# Review of a minibinder against a Bacteroidota carrier domain

The surface covered by the binder was mostly helical. One target helix presented exposed isoleucines followed by charged side chains, and a neighbouring stretch of loops and short helical turns added glutamate, histidine and valine. The target was a carrier domain-containing protein from Bacteroidota, and the binder was a helical design of 85 residues.

Target sequence: MEQVKDKQFLLDYIKTEFLSNTEIEGFNEDTPLVSSRIMDSISTIQLVDFIEKEFEVEFFHHEVDQENLDSVNLMWEFIKSKKQ

Starting binder: SFLDAFSEYWEKEKGRVKNFSREELKILLIFLRVYLRLLIEAGNRRKVRELFAELEEIVEIVEDPELKEAFKEMIEEQRKRYKNQ

Folding the sequences together gives this model.
């Protein structure tokens, strides 16, 4: 069975790749990641790359911003908007 | 802006690339591919030209043949994108 690439898939990736060595409590779909400085420039670009590859979408330069990237819920809304 | 943040990161790090590990170079490839694409889309011609020149220097100092080829392929891809702007 192929992996379903849903919001949980994205949440799990972020937890595993960027938060495994972090003392963050209660990480969830609304946890601020960029505004909280949990993610830096390199982790943000790795995340953009991951989203583009796995969800087959592309960010324009102005779409790489906090409004789209500051939480899993915001990222998910962006992904859905690009697939319509 | 994120482009400003990415530019700041790169300006700080570009002088030490010769000391990057294999894993650091893999991550750098991802970073520069996305960063260069965003610069091209944004129309920042000066930074695009500068980054292409810097990438040519990186290709020359990367010793791992597989990584060297990956950087070359990324550069070629971005040059095609830039010509199509």
């Amino acid at each position: 069975m192929e992996q379903v690439k849903d919001k949980q898939f994205l949440l799990d990736y972020i937890k595993t790749e960027f938060l495994s060595n972090t003392e963050i409590e209660g990480f969830n779909e609304d946890t601020p990641l960029v505004s909280s400085r949990i993610m830096d420039s390199i982790s943000t670009i790795q995340l953009v790359d991951f989203i583009e590859k796995e969800f087959e979408v592309e960010f324009f330069h102005h779409e790489v911003d906090q409004e789209n990237l500051d939480s899993v819920n915001l990222m998910w809304e962006f992904i859905k908007s690009k697939k319509q | 802006s994120f482009l400003d943040a990415f530019s700041e990161y790169w300006e700080k790090e570009k002088g030490r690339v010769k000391n990057f590990s294999r894993e650091e170079l893999k991550i750098l490839l991802i970073f520069l591919r996305v960063y260069l694409r965003l610069l091209i889309e944004a129309g920042n011609r000066r930074k695009v030209r500068e980054l292409f020149a810097e990438l040519e220097e990186i290709v020359e100092i990367v010793e791992d043949p597989e990584l060297k080829e990956a950087f070359k392929e990324m550069i070629e891809e971005q040059r095609k994108r830039y010509k199509n702007q």

The binder's first two helices lay across target Ile42, Ile45 and Val64, and its second helix also ran past target Asp49, Glu52, Glu58 and His61. Each round applied a mutation to the incumbent, the best design up to that point. All structures and binding outcomes here were computed predictions, not measurements.

## Helix 2 along the target's isoleucines and acids

Round 1 changed binder phenylalanine 31 to tyrosine, and the variant was predicted to associate with the target less readily than the incumbent. Phe31 had rested against target Ile42 and Ile45. Tyrosine kept both and reached Gln46, but contacts elsewhere were rearranged. Binder Phe6 exchanged target Ser41 and Thr44 for Ile42, and binder Phe2 exchanged target Val34 for Ser41. A hydroxyl may have been awkward to accommodate beside this nonpolar patch, and the mutation was set aside.

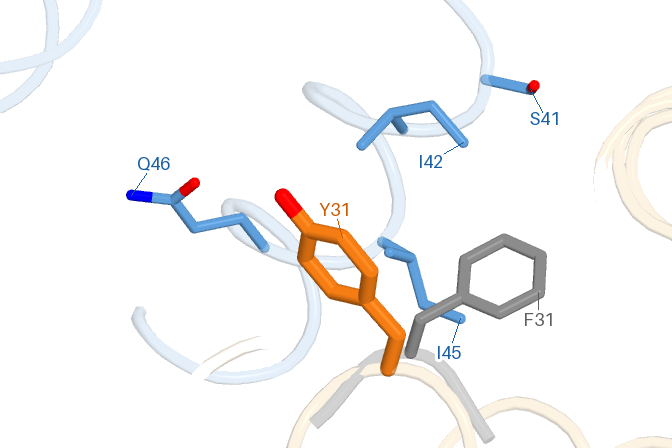
Binder phenylalanine 31 to tyrosine, with the old side chain in gray, the new one in orange, and target Ser41, Ile42, Ile45 and Gln46 in blue. Only one of the repeated predictions is pictured each time, with dashes for its possible hydrogen bonds; a bond that most other predictions lack is treated as absent in the text.

Round 2 changed binder arginine 37 to histidine, which I judged a loser for predicted binding. Arg37 had formed a salt bridge with target Glu52, leaned on Glu58 and hydrogen-bonded to the backbone of Phe59. Histidine instead met target His61 and His62 in a shifted pose, and the bridge between binder Arg33 and target Asp49 disappeared. Being shorter and mostly neutral, histidine probably could not supply the reach and charge that this acidic region favored.

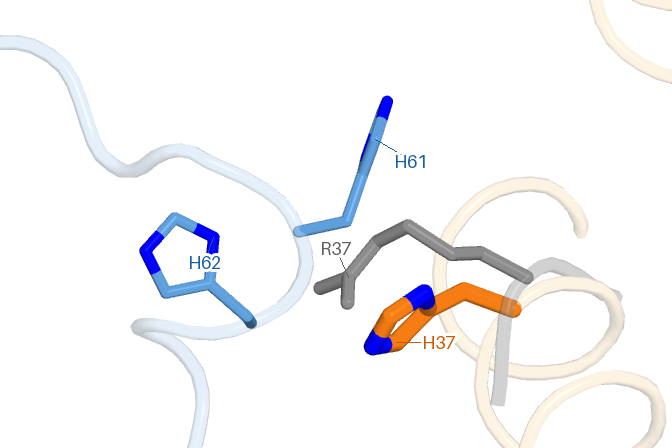
Binder arginine 37 to histidine beside target His61 and His62, with the old binder superimposed on the new pose.

Round 3 changed binder arginine 33 to leucine, after which the target was expected to be bound far worse than by the incumbent. Arg33 had paired with target Asp49 while sitting near the like charge of target Lys53. The leucine variant could not be placed reliably on the target, so it had no contacts to compare. The salt bridge was presumably worth much more than any relief from the nearby lysine.

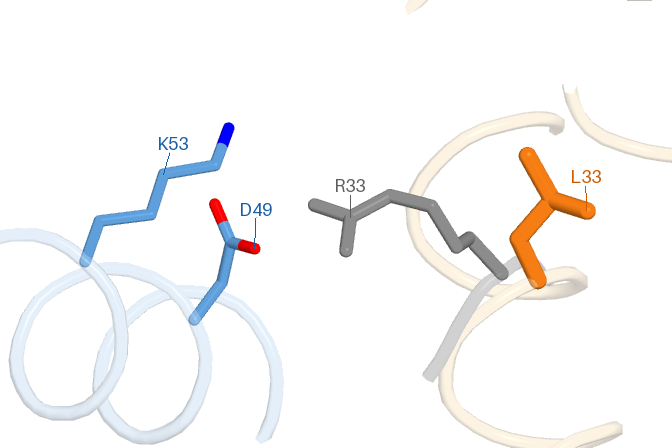
Binder arginine 33 to leucine, superimposed on the earlier pose beside target Asp49 and Lys53.

## The nonpolar face and its surroundings

Round 4 changed binder phenylalanine 6 to leucine, and its effect on modelled binding was to reduce it. From helix 1, Phe6 had spanned target Ser41, Thr44, Ile45 and Val64. Leucine reached only Ile45, and nearby binder Phe2 lost target Val34 and Asp65. Hydrophobic character alone seemed insufficient where a broad ring had linked the target's helix to its loop.

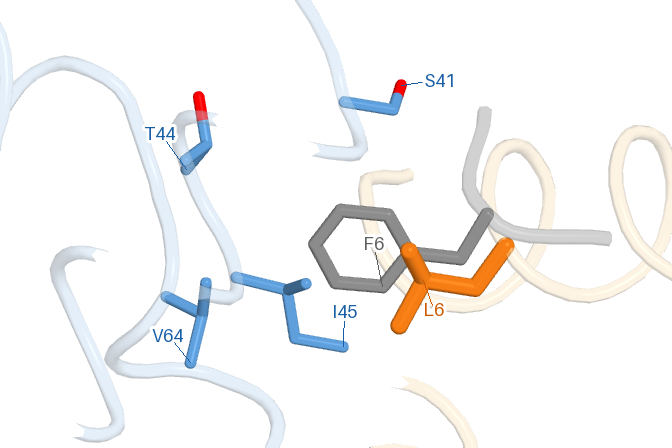
Binder phenylalanine 6 to leucine, with target Ser41, Thr44, Ile45 and Val64.

Round 5 changed binder isoleucine 75 to valine: no gain and no loss in predicted binding. This helix 4 position made no persistent contact with the target in either form, which likely explained why a slightly smaller side chain mattered so little. The incumbent kept its isoleucine.

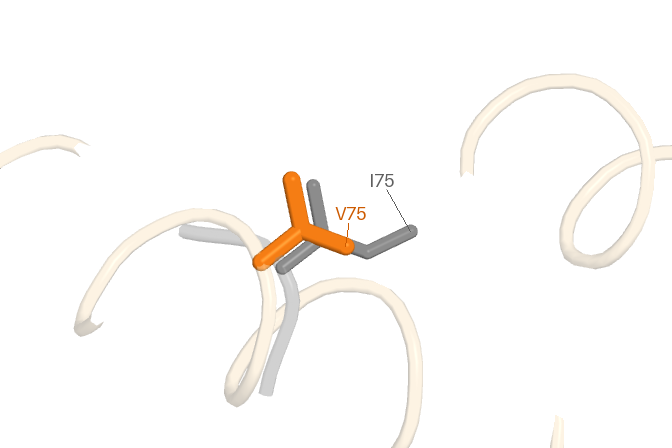
Binder isoleucine 75 to valine, with no target residue near enough to be drawn.

Round 6 changed binder leucine 3 to histidine, giving a variant predicted to associate less readily. Leu3, in helix 1, had only grazed target His61, and histidine found no lasting partner on the target. Binder Phe6 also lost target Thr44, and binder Glu41 lost its hydrogen bond to the backbone of target His61. The cost therefore looked indirect, as though leucine had helped to position the residues around it.

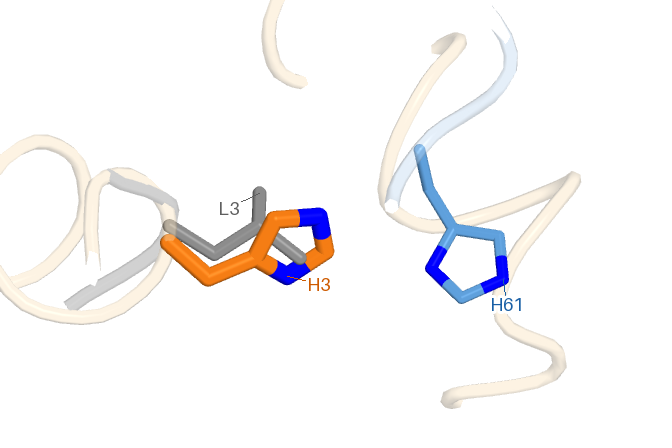
Binder leucine 3 to histidine, near target His61.

Round 7 changed binder isoleucine 30 to leucine, and I counted it a loser for computed binding. Ile30, in helix 2, had lain against target Asp49, whereas leucine touched Ile45 and Gln46 as well. The wider contact did not explain the decline, and it showed that touching more of the target need not improve a design.

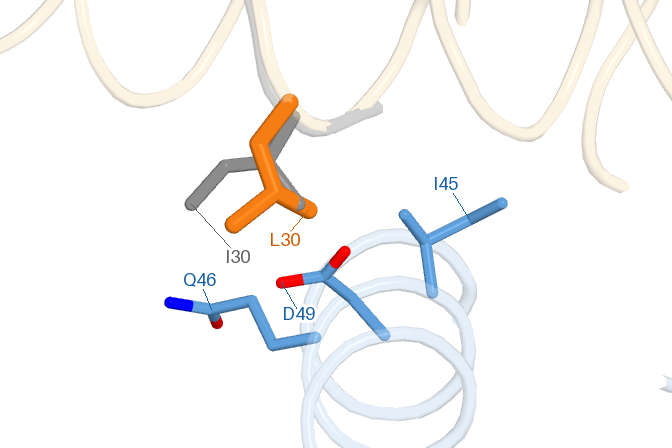
Binder isoleucine 30 to leucine, with target Ile45, Gln46 and Asp49.

## Contacts with the target's loops

Round 8 changed binder phenylalanine 2 to lysine. Following this mutation, the target was predicted to be bound far worse. At the start of helix 1, Phe2 had nestled among target Val34, Thr44, Val64 and Asp65, while the lysine variant had no dependable bound arrangement. Although target Asp65 offered an opposite charge, a flexible, charged chain was probably a poor substitute for a ring between valines and a threonine.

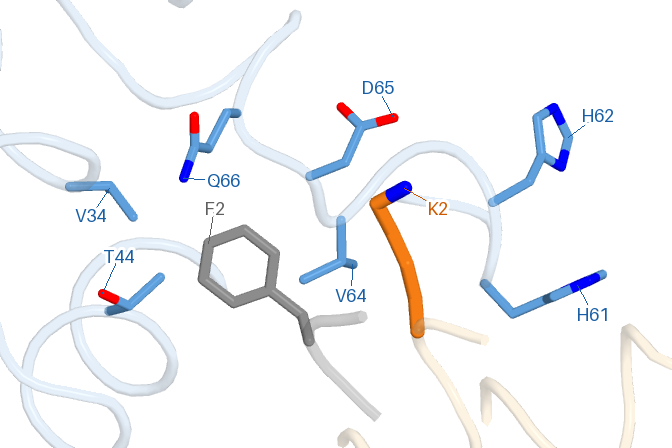
Binder phenylalanine 2 to lysine, with target residues including Val34, Thr44, Val64 and Asp65.

Round 9 changed binder glutamate 41 to arginine, and what this did to predicted binding was weaken it. Near the end of helix 2, Glu41 had hydrogen-bonded to the backbone of target His61, despite lying close to the like charge of Glu58. Arginine formed a salt bridge with target Glu58 and rested on Phe60, but it gave up the His61 bond, and binder Ile27 eased away from target Ile42. The new charge pair apparently did not repay those losses.

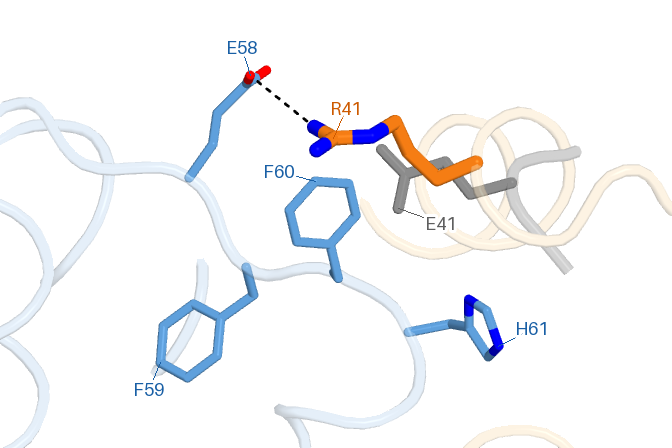
Binder glutamate 41 to arginine, with target Glu58, Phe59, Phe60 and His61.

Round 10 changed binder phenylalanine 2 to glutamine: one to drop, with far worse predicted binding. The ring's contacts with target Val34, Thr44, Val64 and Asp65 again gave way to a complex too uncertain to interpret. Because glutamine is neutral, lysine's charge was unlikely to have been the whole problem. Loss of the large nonpolar ring fitted both results.

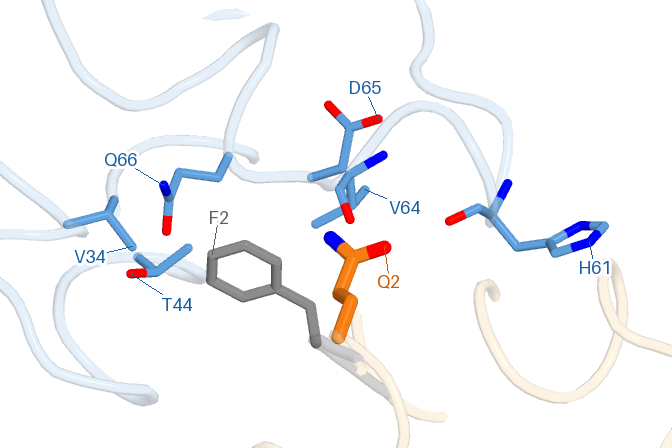
Binder phenylalanine 2 to glutamine, superimposed on the earlier pose near target Val34, Thr44, Val64 and Asp65.

## Helix 2 from target Asp49 to His61

Round 11 changed binder isoleucine 30 to methionine, and the variant was expected to associate about as readily as the incumbent. Methionine added target Ile45 and Gln46 to the existing Asp49 contact, just as leucine had. Its flexibility may have allowed an easier fit than leucine's, but the contacts did not distinguish the two. Ile30 stayed.

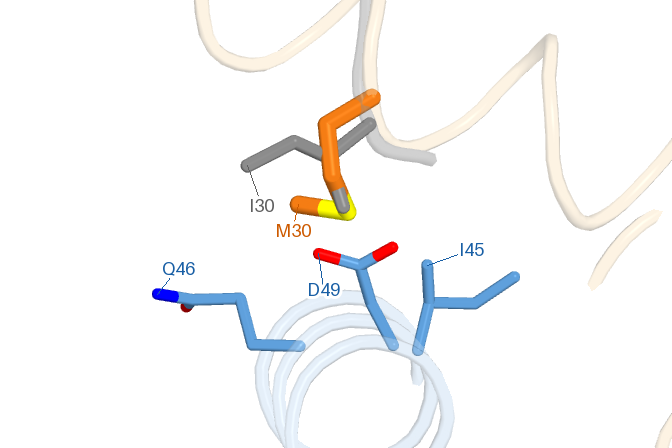
Binder isoleucine 30 to methionine, with target Ile45, Gln46 and Asp49.

Round 12 changed binder arginine 33 to proline, which I rated a heavy loser for predicted binding. As with leucine here, no trustworthy placement emerged. Proline lacks a backbone amide hydrogen and may have disrupted helix 2. However, leucine suits helices and had also fared very badly, so the likelier shared cause was removal of the charge that paired with target Asp49.

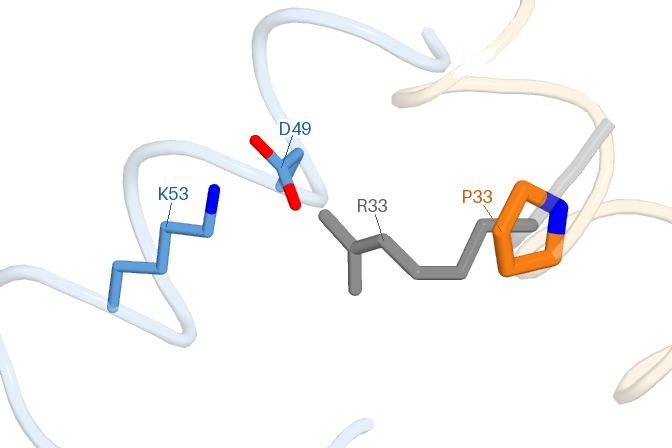
Binder arginine 33 to proline, superimposed on the earlier pose beside target Asp49 and Lys53.

Round 13 changed binder glutamate 41 to serine, after which the target was predicted to be bound better. Glutamate had bonded only to the backbone of target His61. Serine kept that interaction, settled against the histidine and hydrogen-bonded to it through both its hydroxyl and its own backbone. The backbone of binder Ala42 also bonded to His61, and binder Arg37 gained a salt bridge with target Glu58, although binder Phe6 and Ile27 loosened from target Thr44 and Ile42, respectively.

Arginine had also removed the repulsion from target Glu58, so the advantage more plausibly came from a small polar residue that allowed a close fit around His61. This variant became the incumbent.

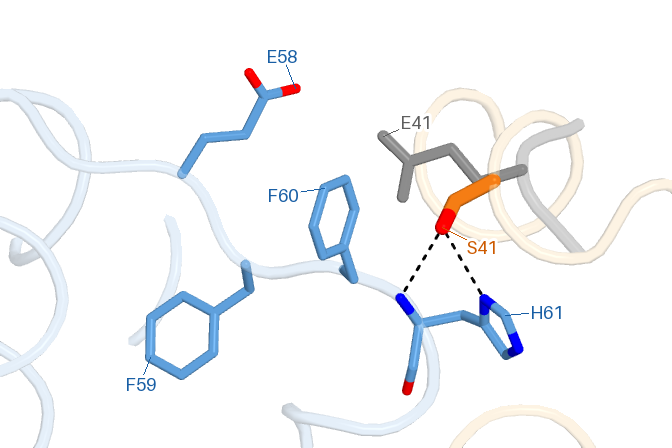
Binder glutamate 41 to serine, with target Glu58, Phe59, Phe60 and His61.

## Around target Ile42 and Ile45

Round 14 changed binder tyrosine 35 to phenylalanine, and this did essentially nothing to modelled binding relative to the new incumbent. From helix 2, either ring merely brushed target Ile45, suggesting that the hydroxyl contributed little to the interface. Tyr35 was retained.

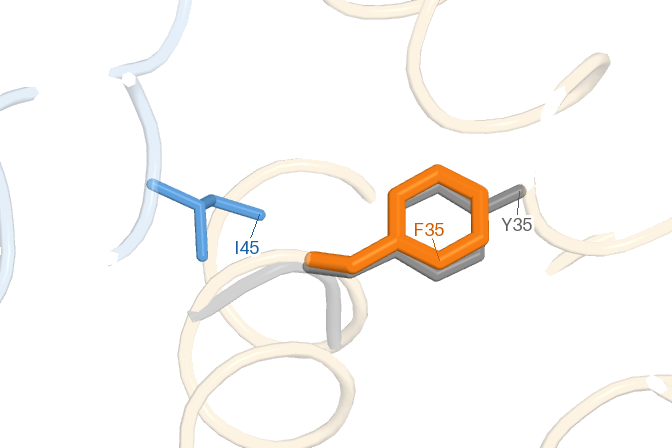
Binder tyrosine 35 to phenylalanine, near target Ile45.

Round 15 changed binder phenylalanine 6 to alanine: a discard, predicted to bind far worse. The incumbent's ring had covered target Ser41, Ile45 and Val64, while alanine scarcely reached Ile45. The bridge from binder Arg37 to target Glu58 was lost too. Together with the milder setback from leucine in the starting design, this suggested that the penalty grew as the side chain shrank.

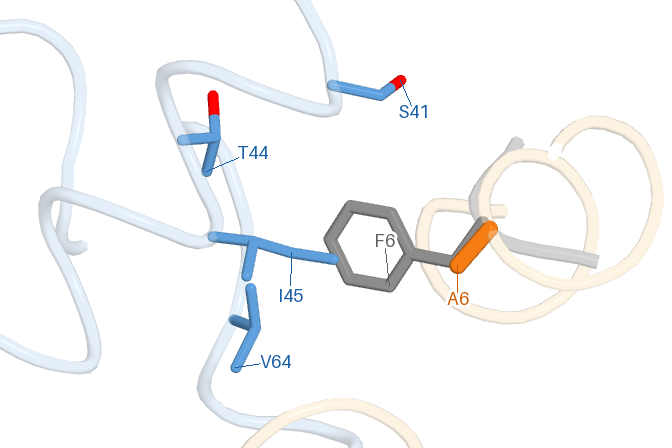
Binder phenylalanine 6 to alanine, with target Ser41, Thr44, Ile45 and Val64.

Round 16 changed binder isoleucine 27 to phenylalanine, and the variant was predicted to associate more readily than the incumbent. Ile27, in helix 2, had been only skimming target Ile42 and Gln46. The larger ring lay against both and against Ile45, probably covering nonpolar surface that isoleucine had left open.

The binder's amino terminus also adjusted. Its Ser1 met target His62, while its Phe2 reached target Ser41 and formed a hydrogen bond between its backbone and that of target Val64. In exchange, binder Phe2 lost target Val34, binder Phe6 lost target Ser41, and binder Arg37 lost its bridge to target Glu58. The mutation was kept.

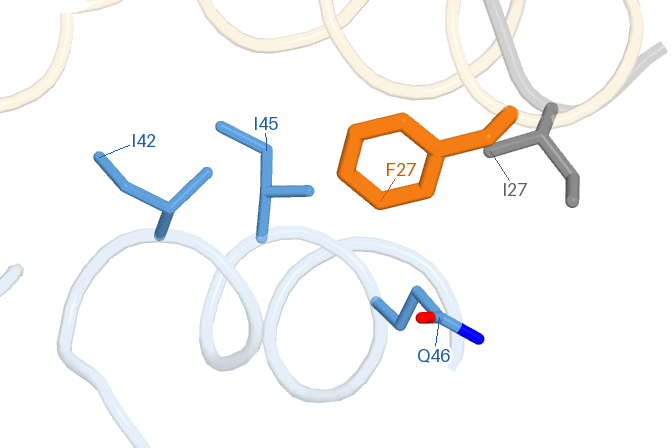
Binder isoleucine 27 to phenylalanine, with target Ile42, Ile45 and Gln46.

## The interface as a whole

The best design carried glutamate 41 to serine and isoleucine 27 to phenylalanine. Its predicted binding was far better than that of the starting design, and its interface was modelled with confidence.

Final binder: SFLDAFSEYWEKEKGRVKNFSREELKFLLIFLRVYLRLLISAGNRRKVRELFAELEEIVEIVEDPELKEAFKEMIEEQRKRYKNQ

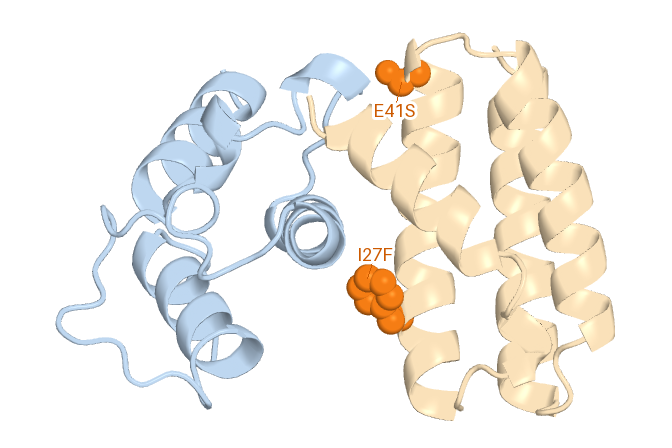
The whole final complex, with the target in pale blue, the binder in pale orange, and the changed binder side chains, Phe27 and Ser41, as orange spheres.

The predictions favored aromatic coverage of the target's nonpolar surface. Binder Phe2 sat by target Thr44, Val64 and Leu69, binder Phe6 spanned target Ile42, Ile45 and Val64, and binder Phe27 and Phe31 covered the same isoleucines. Along the acidic edge, they favored long, positive side chains, with binder Arg33 facing target Asp49 and binder Arg37 facing target Glu52. Binder Arg81 paired with target Glu58 but was never varied. Beside target His61, the preferred residue at binder position 41 was serine, small and able to hydrogen-bond.

The changes most strongly disfavored were polar replacements for binder Phe2, removal of Arg33 and truncation of Phe6. The predictions also argued against histidine at binder positions 3 and 37, leucine at 6 and 30, tyrosine at 31, and an arginine at 41 that gained a salt bridge at the expense of the bond to target His61.